# Reading a nanobody's interface with HpnK

The starting design was a 120-residue nanobody, modelled against the hopanoid biosynthesis associated protein HpnK from Pseudomonadota.

Target sequence: MREIIFSADDFGLTESVNEAVERAHREGVLGQASLMVAAPAAEDAVRRARMLPGLKVGLHLVLVDGDSLLGHARLPHITGPDGRFSTNQAALGVRYFFSPAARRELRAEIEAQFAAFADSGLDLHHADAHKHFLLHPTIARLMIEIGRRYGLKRLRVPAEPPAVMAALGERVTFGDRVLYAWTRLLRAQARGLEVPDQVFGLKWSGHVTAERIARLLPLVPEGRTEIYTHPATRRDEALVRLMPDYEHVAEFEALLARYRS

Starting nanobody: EVQLAESGGGLVEPGGSLRLSCAASGRNIRLYDLGWGRQAPGKQRELVATISFKGIIKYVDSVKGRFTISRDNAKNTVYLQMNSLKPEDTAVYYCNAKSGPLSPKPTESWGQGTQVTVSS

The predicted pose of the binder on its target:
Amino acid sequence: MREIIFSADDFGLTESVNEAVERAHREGVLGQASLMVAAPAAEDAVRRARMLPGLKVGLHLVLVDGDSLLGHARLPHITGPDGRFSTNQAALGVRYFFSPAARRELRAEIEAQFAAFADSGLDLHHADAHKHFLLHPTIARLMIEIGRRYGLKRLRVPAEPPAVMAALGERVTFGDRVLYAWTRLLRAQARGLEVPDQVFGLKWSGHVTAERIARLLPLVPEGRTEIYTHPATRRDEALVRLMPDYEHVAEFEALLARYRS
Amino acid sequence: EVQLAESGGGLVEPGGSLRLSCAASGRNIRLYDLGWGRQAPGKQRELVATISFKGIIKYVDSVKGRFTISRDNAKNTVYLQMNSLKPEDTAVYYCNAKSGPLSPKPTESWGQGTQVTVSS
């Protein structure tokens, strides 16, 4: 059987994102959202989510290109003086893998983000990671270990099938195939957690338009499928700065569209 | 709701030291901002030391350099190390905890207090 779940990343980043999540849930197909607990509009997101009991909310773990919860005084090896994680994901990944001090700080920050989600009073539906950083084996291990202590039941491992993307006319590189194989290995670390059978939105990140969804839906394999998006009601200054190439409004409109059977 | 229990108060000579402890129960304090306040006879209660959940520490000028606040989240406990005590430090000392911004019911809690007396 096929189960399709539409989800939104970056819940809490700005009020335009939060408004899009609320409207897409009330008026469209959006079933779940991933909350950034340290983001500037996280309080607004939590307030809206309390008024949306049908919306499944999970933790969007931020460990790169974003605000830390604990700040630089607690995280001197993994954040800058402004309390933010570097945008250089590869360098952070090397540091997380090789530095015990960085790993201790990483553990503390992951714990704090799960704890902040619990403090909100929302039910922890799932977890995923900003910029798919859970593909890093150290992060995956800590996220699963800590998440289980907070009652985590569901994890997004972003396994986007290359064969489906090729059927949609996308160029599938050798690197895409290696990544897909790696995501299947990471599922072994997630034993005992519910993991989607496939995830779409990786190749199309920031460009999951209504036309693309309509072409994808007939090709969705059997099992549980997550289609994740980055909706916002407008391209506010923060979104233009952080994600200059993203079509946030088109992704929001895609969640409002009606799709054939 | 968080419950706070202070201990470690007592009588001490000027120049002496005391270490106050505050055990929290009922809630995990990991994301709480914590502090110590004091109330001298005939005075209003004042916060003298605070430590945020991010580890940012602040002191009032009258205790800076003499008092050290710390927290141990694993033990759900906050401490105040008081060195070079002066008679003007004589007060009832109260533990303080403020819940984080995402909490559905933001709260501020105070303990029952512990007496510190610096005799001269």

All three binder loops reached the target (numbering runs sequentially along each chain, not by an antibody scheme). In CDR1, R30 formed a salt bridge with HpnK's E111 and a hydrogen bond to Y150, while L31 lay against L69, A115 and A116. In CDR2, F53 and K54 rested on the target's loop residues L69 and L70 respectively, and F53 made a backbone hydrogen bond to R74. In CDR3, L102 nestled among the target's V37, A42, E43, A116 and S120, with a backbone hydrogen bond to R50, and S103 made another to D119.

Every structure and every effect on binding described here was computed from a prediction of the interface, not measured.

## CDR3 and CDR1 along the helices

The first mutant, G100K in CDR3, ranked worse than the start. The binder's glycine had only grazed HpnK's D119, and with lysine the complex could not be placed reliably. Lysine might seem a natural partner for an aspartate, but the loop may have needed glycine's small size or backbone freedom.

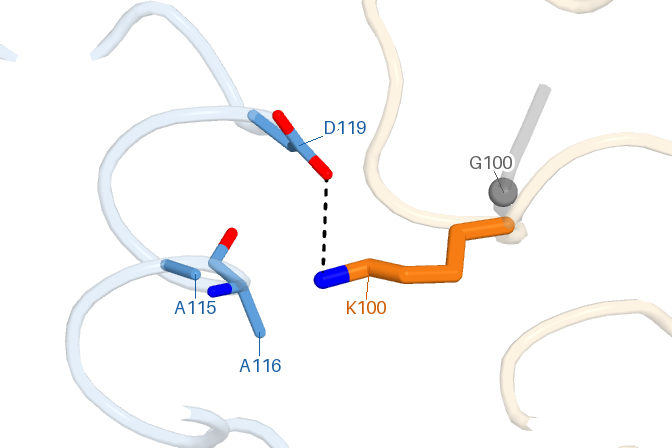
G100K beside the target's A115, A116 and D119, with the old side chain gray, the new one orange and target residues blue. In every panel, a dashed line is a polar contact in that particular model; some don't hold up in repeat predictions, and the text doesn't count them.

With R30M in CDR1, predicted affinity rose. Methionine gave up arginine's salt bridge to E111 and hydrogen bond to Y150, lying instead against the target's E111 and A112. The binder's S103 also lost its hydrogen bond to D119. Exposed salt bridges often gain little over contact with water, so a flexible nonpolar chain may have suited this helix surface better. This became the best design so far.

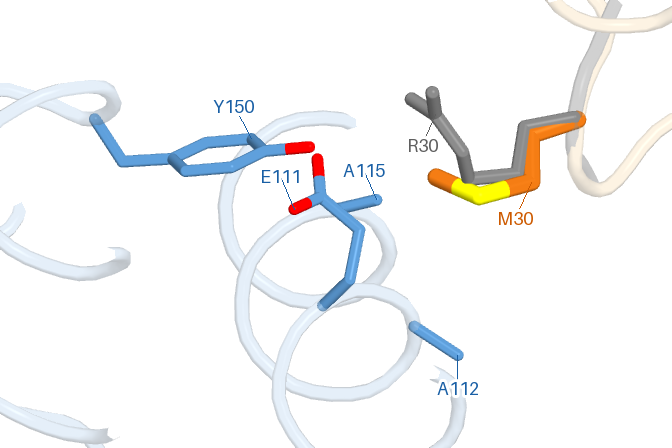
R30M with the target's E111, A112, A115 and Y150.

The predicted effect of L102F in CDR3 was negative. Phenylalanine kept all of leucine's target neighbours and added V46 and a backbone hydrogen bond to R50. Those gains do not explain the result, though a rigid ring may have fitted the space less comfortably. Leucine stayed.

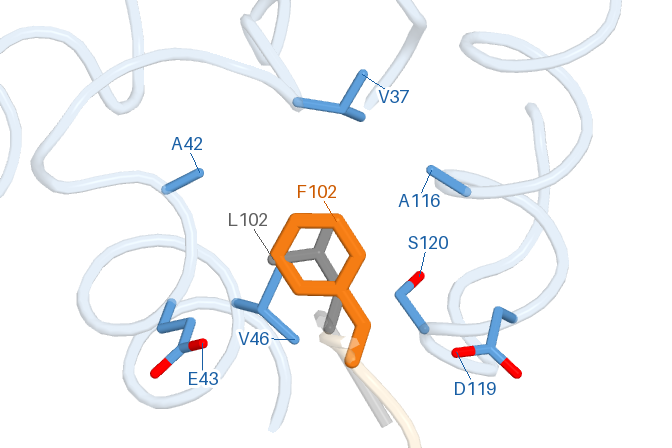
L102F among the target's V37, A42, E43, V46, A116, D119 and S120.

## The target's loop and the neighbouring helix

K54E in CDR2 ranked far worse. Lysine had rested against HpnK's L70, whereas the glutamate mutant found no dependable binding position. Lysine's long hydrocarbon stem can cover a leucine, and glutamate probably brought its charge too close to that nonpolar surface.

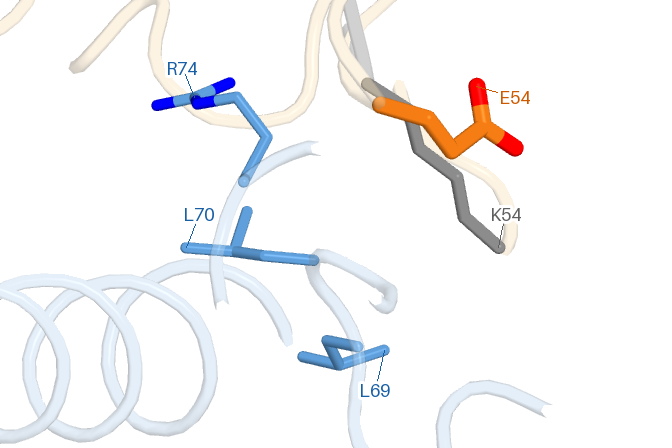
K54E near the target's L69, L70 and R74.

Pairing L31W with P104G sent predicted affinity sharply down. The binder's L31 had touched L69, A115 and A116, and its P104 had leaned on R50. Afterwards, the model was unsure where the nanobody belonged. Tryptophan could have crowded CDR1, or glycine could have loosened CDR3. Both swaps were dropped.

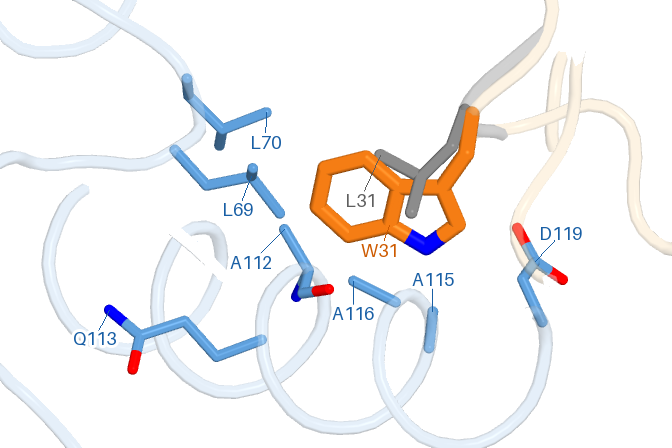
L31W, laid onto the earlier design's pose, with the target's L69, L70, A112, Q113, A115, A116 and D119.

The next mutant combined M30S and G100Y, and it too ranked far worse, with no trustworthy placement. Serine had less surface to offer the target's E111 and A112 than methionine, while tyrosine added bulk where glycine had made no consistent contact. The latter echoed G100K, but either swap could have been responsible.

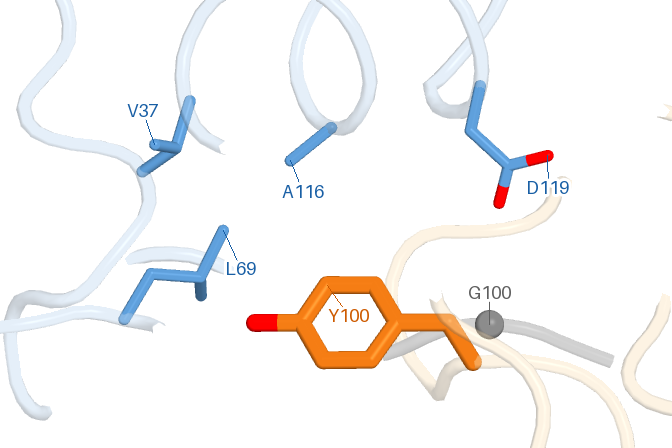
G100Y with the target's V37, L69, A116 and D119.

## Around R50, D119 and R74

P104Y in CDR3 had a positive predicted effect. Tyrosine preserved proline's contact with HpnK's R50 and added a hydrogen bond between its own backbone and that of D119, although the binder's L102 slipped away from A116. Proline lacks a backbone NH and restricts loop shape, so replacing it plausibly allowed the new bond. An aromatic ring is also a good neighbour for arginine. The swap was carried forward.

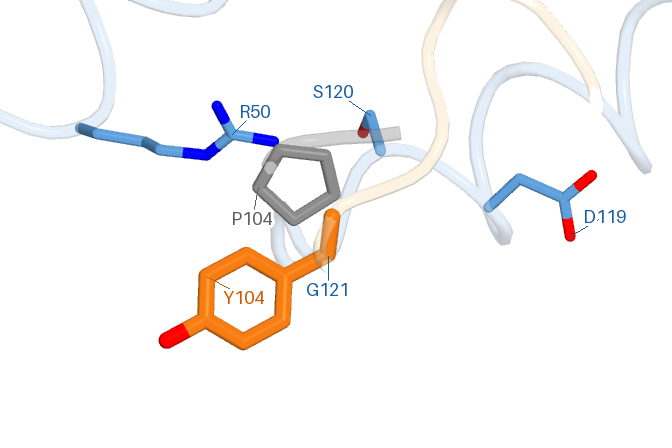
P104Y beside the target's R50, D119, S120 and G121.

Next door, S103Y left the ranking about level. Serine had only brushed the target's R50 and D119, and tyrosine settled against D119. That extra contact brought no evident benefit, so serine remained.

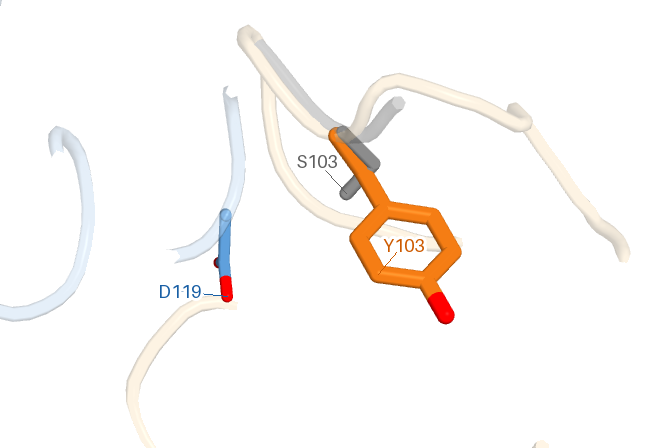
S103Y next to the target's D119.

Predicted affinity rose when N28D and G55W were made together. Binder position 28 made no lasting target contact with either side chain. In CDR2, glycine had scarcely reached HpnK's R74, whereas tryptophan covered both A73 and R74. Meanwhile, the binder's M30 lost touch with A112. A broad ring against arginine was the more visible explanation, but neither swap was tested alone. Both entered the best design so far.

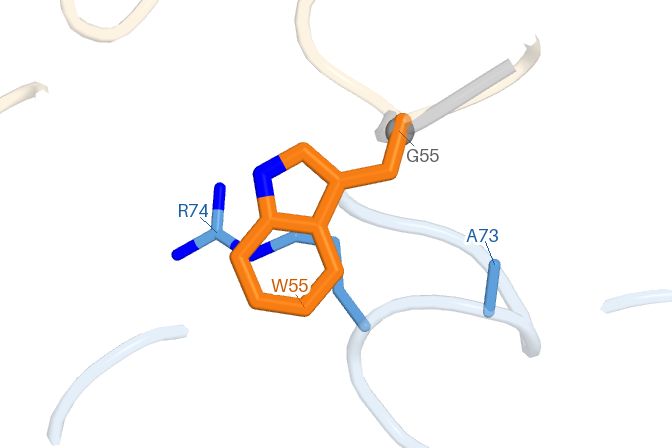
G55W with the target's A73 and R74.

S103M made no appreciable difference to predicted affinity. Like tyrosine before it, methionine turned serine's glancing contacts into a firmer one with the target's D119. Simply filling this space seemed to offer little, and the swap was not kept.

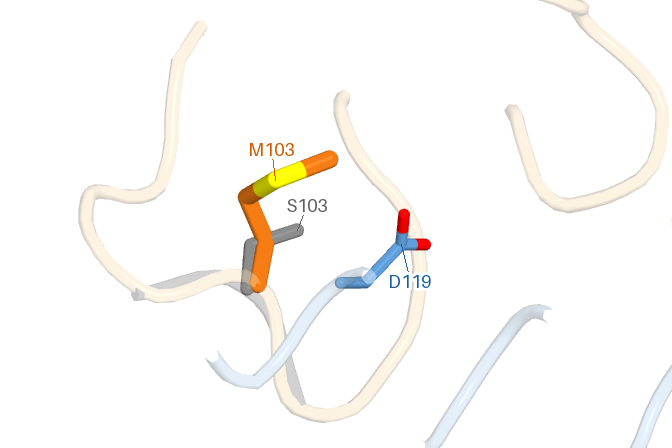
S103M next to the target's D119.

The P101D mutant ranked worse. The binder's proline had lightly touched HpnK's E43 and L69, and aspartate kept only the faint contact with E43. Placing one negative charge near another may have been costly, as may losing proline's hold on the shape of CDR3.

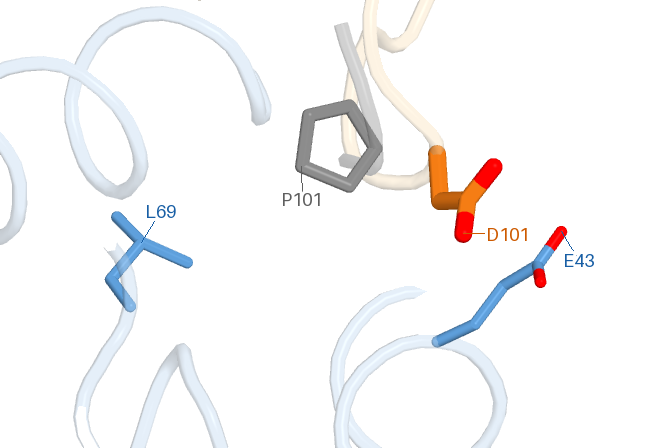
P101D with the target's E43 and L69.

## CDR2 and the flanking loops

Together, K54D and W55E had a strongly negative predicted effect. Lysine's contact with the target's L70 and tryptophan's with A73 and R74 gave way to an uncertain complex. The earlier K54E result made the acid at binder position 54 a likely culprit, leaving the effect of W55E unresolved.

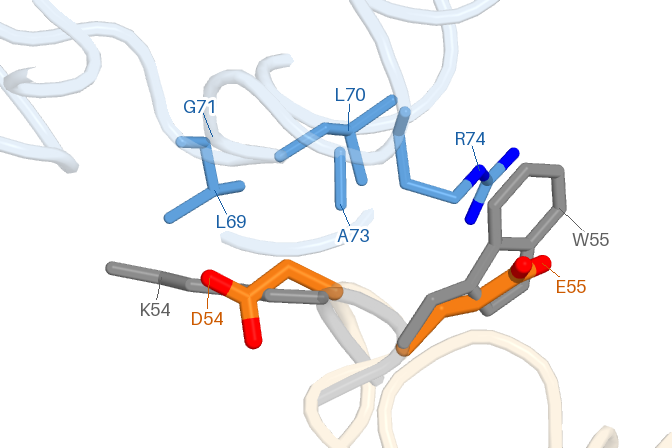
K54D and W55E, laid onto the earlier design's pose, with the target's L69, L70, G71, A73 and R74.

W55D with S103K ranked better. Aspartate gave up tryptophan's contact with HpnK's A73 but stayed against R74 and formed a salt bridge with it. Lysine replaced serine's light contacts with a closer approach to D119, though without a salt bridge. Each swap put a charge beside its opposite, so either or both may have helped. This pair joined the best design so far.

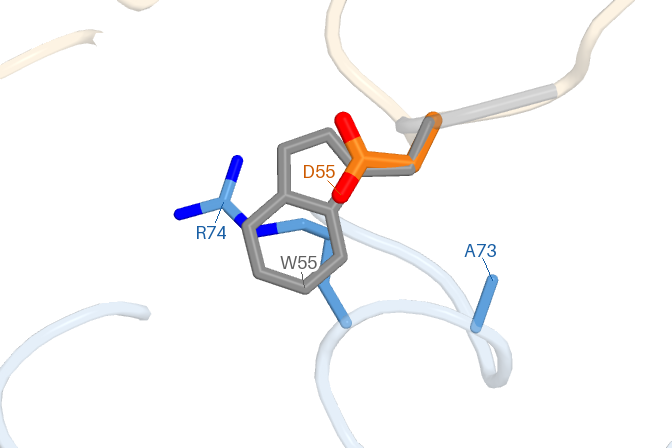
W55D with the target's A73 and R74.

Predicted affinity fell steeply with L31M in CDR1. Leucine had by then been sitting on the target's A115 and A116. Methionine kept A115 and reached L69 and A112, but lost A116. Both side chains are nonpolar and similar in size, which suggested that leucine's branched shape mattered here.

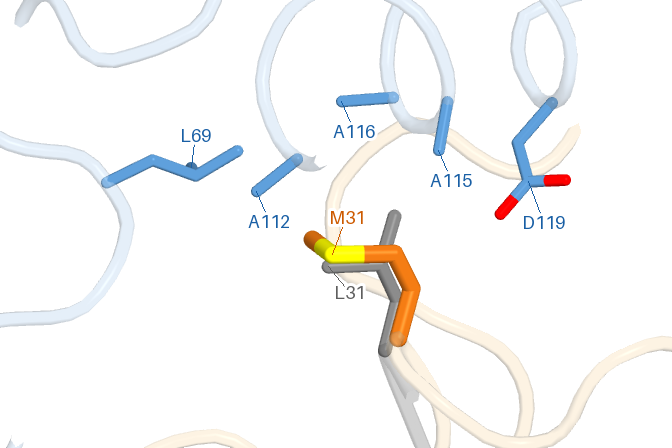
L31M among the target's L69, A112, A115, A116 and D119.

The combination of D55S and Y104F ranked far worse. Serine still touched HpnK's R74 but could not form the salt bridge. Phenylalanine retained both tyrosine's contact with R50 and the backbone bond to D119. The missing charge pair was therefore the likelier cause, although a role for tyrosine's hydroxyl could not be excluded.

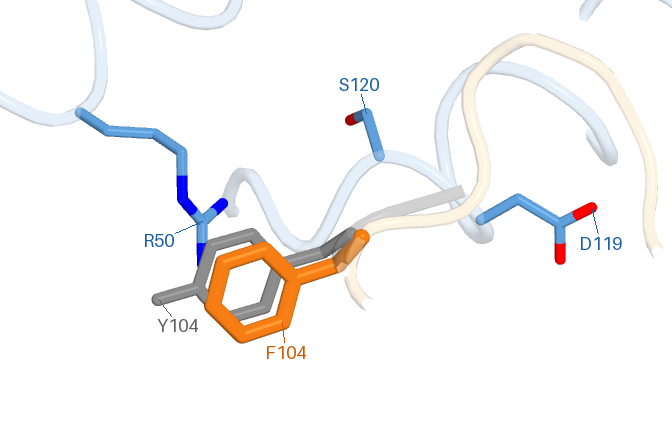
Y104F with the target's R50, D119 and S120.

For M30I with K54Y, the predicted effect was heavily negative. Methionine had lain against the target's E111 and A112, and lysine against L70, but the mutant had no convincing docked position. Both swaps replaced a long, flexible side chain with a stiffer one, and either might have spoiled the fit. Neither was kept.

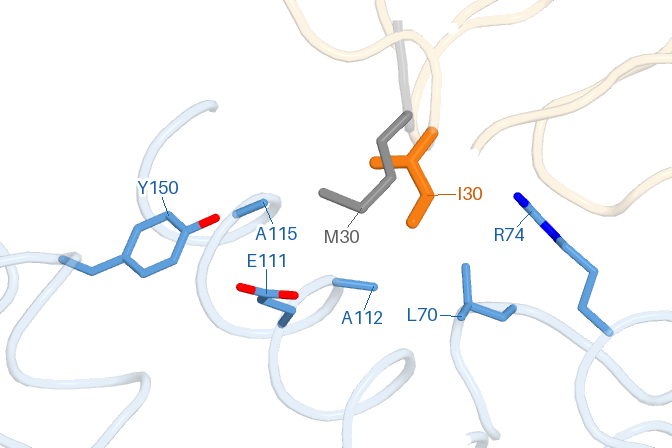
M30I with the target's L70, R74, E111, A112, A115 and Y150.

## The whole interface

The best design overall was the one produced by W55D and S103K. Relative to the start, it carried N28D, R30M, G55D, S103K and P104Y. It ranked far better than the starting nanobody, and its interface was predicted with confidence.

Final nanobody: EVQLAESGGGLVEPGGSLRLSCAASGRDIMLYDLGWGRQAPGKQRELVATISFKDIIKYVDSVKGRFTISRDNAKNTVYLQMNSLKPEDTAVYYCNAKSGPLKYKPTESWGQGTQVTVSS

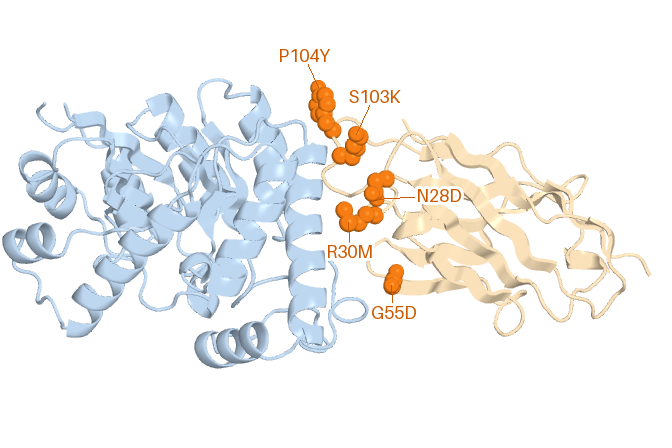
The final complex, with the target pale blue, the binder pale orange and side chains that differ from the start shown as orange spheres.

Along HpnK's helices, the predictions favored nonpolar side chains of particular shapes: the binder's M30 against E111 and A112, L31 on A115 and A116, and L102 among V37, A42, E43, V46 and S120. Beside them, they favored an aromatic Y104 against R50, with its backbone bonded to D119. Binder position 103 was tolerant, and lysine's own contribution was never isolated.

At the target's loop, the favored arrangement had the binder's F53 on L69 and L70 with a backbone bond to R74, K54 stretched against L70, and D55 paired with R74. The predictions argued against acids at binder positions 54 and 101, large replacements for G100, methionine at 31 and phenylalanine at 102. Extra contacts alone were a poor guide to predicted affinity on this surface.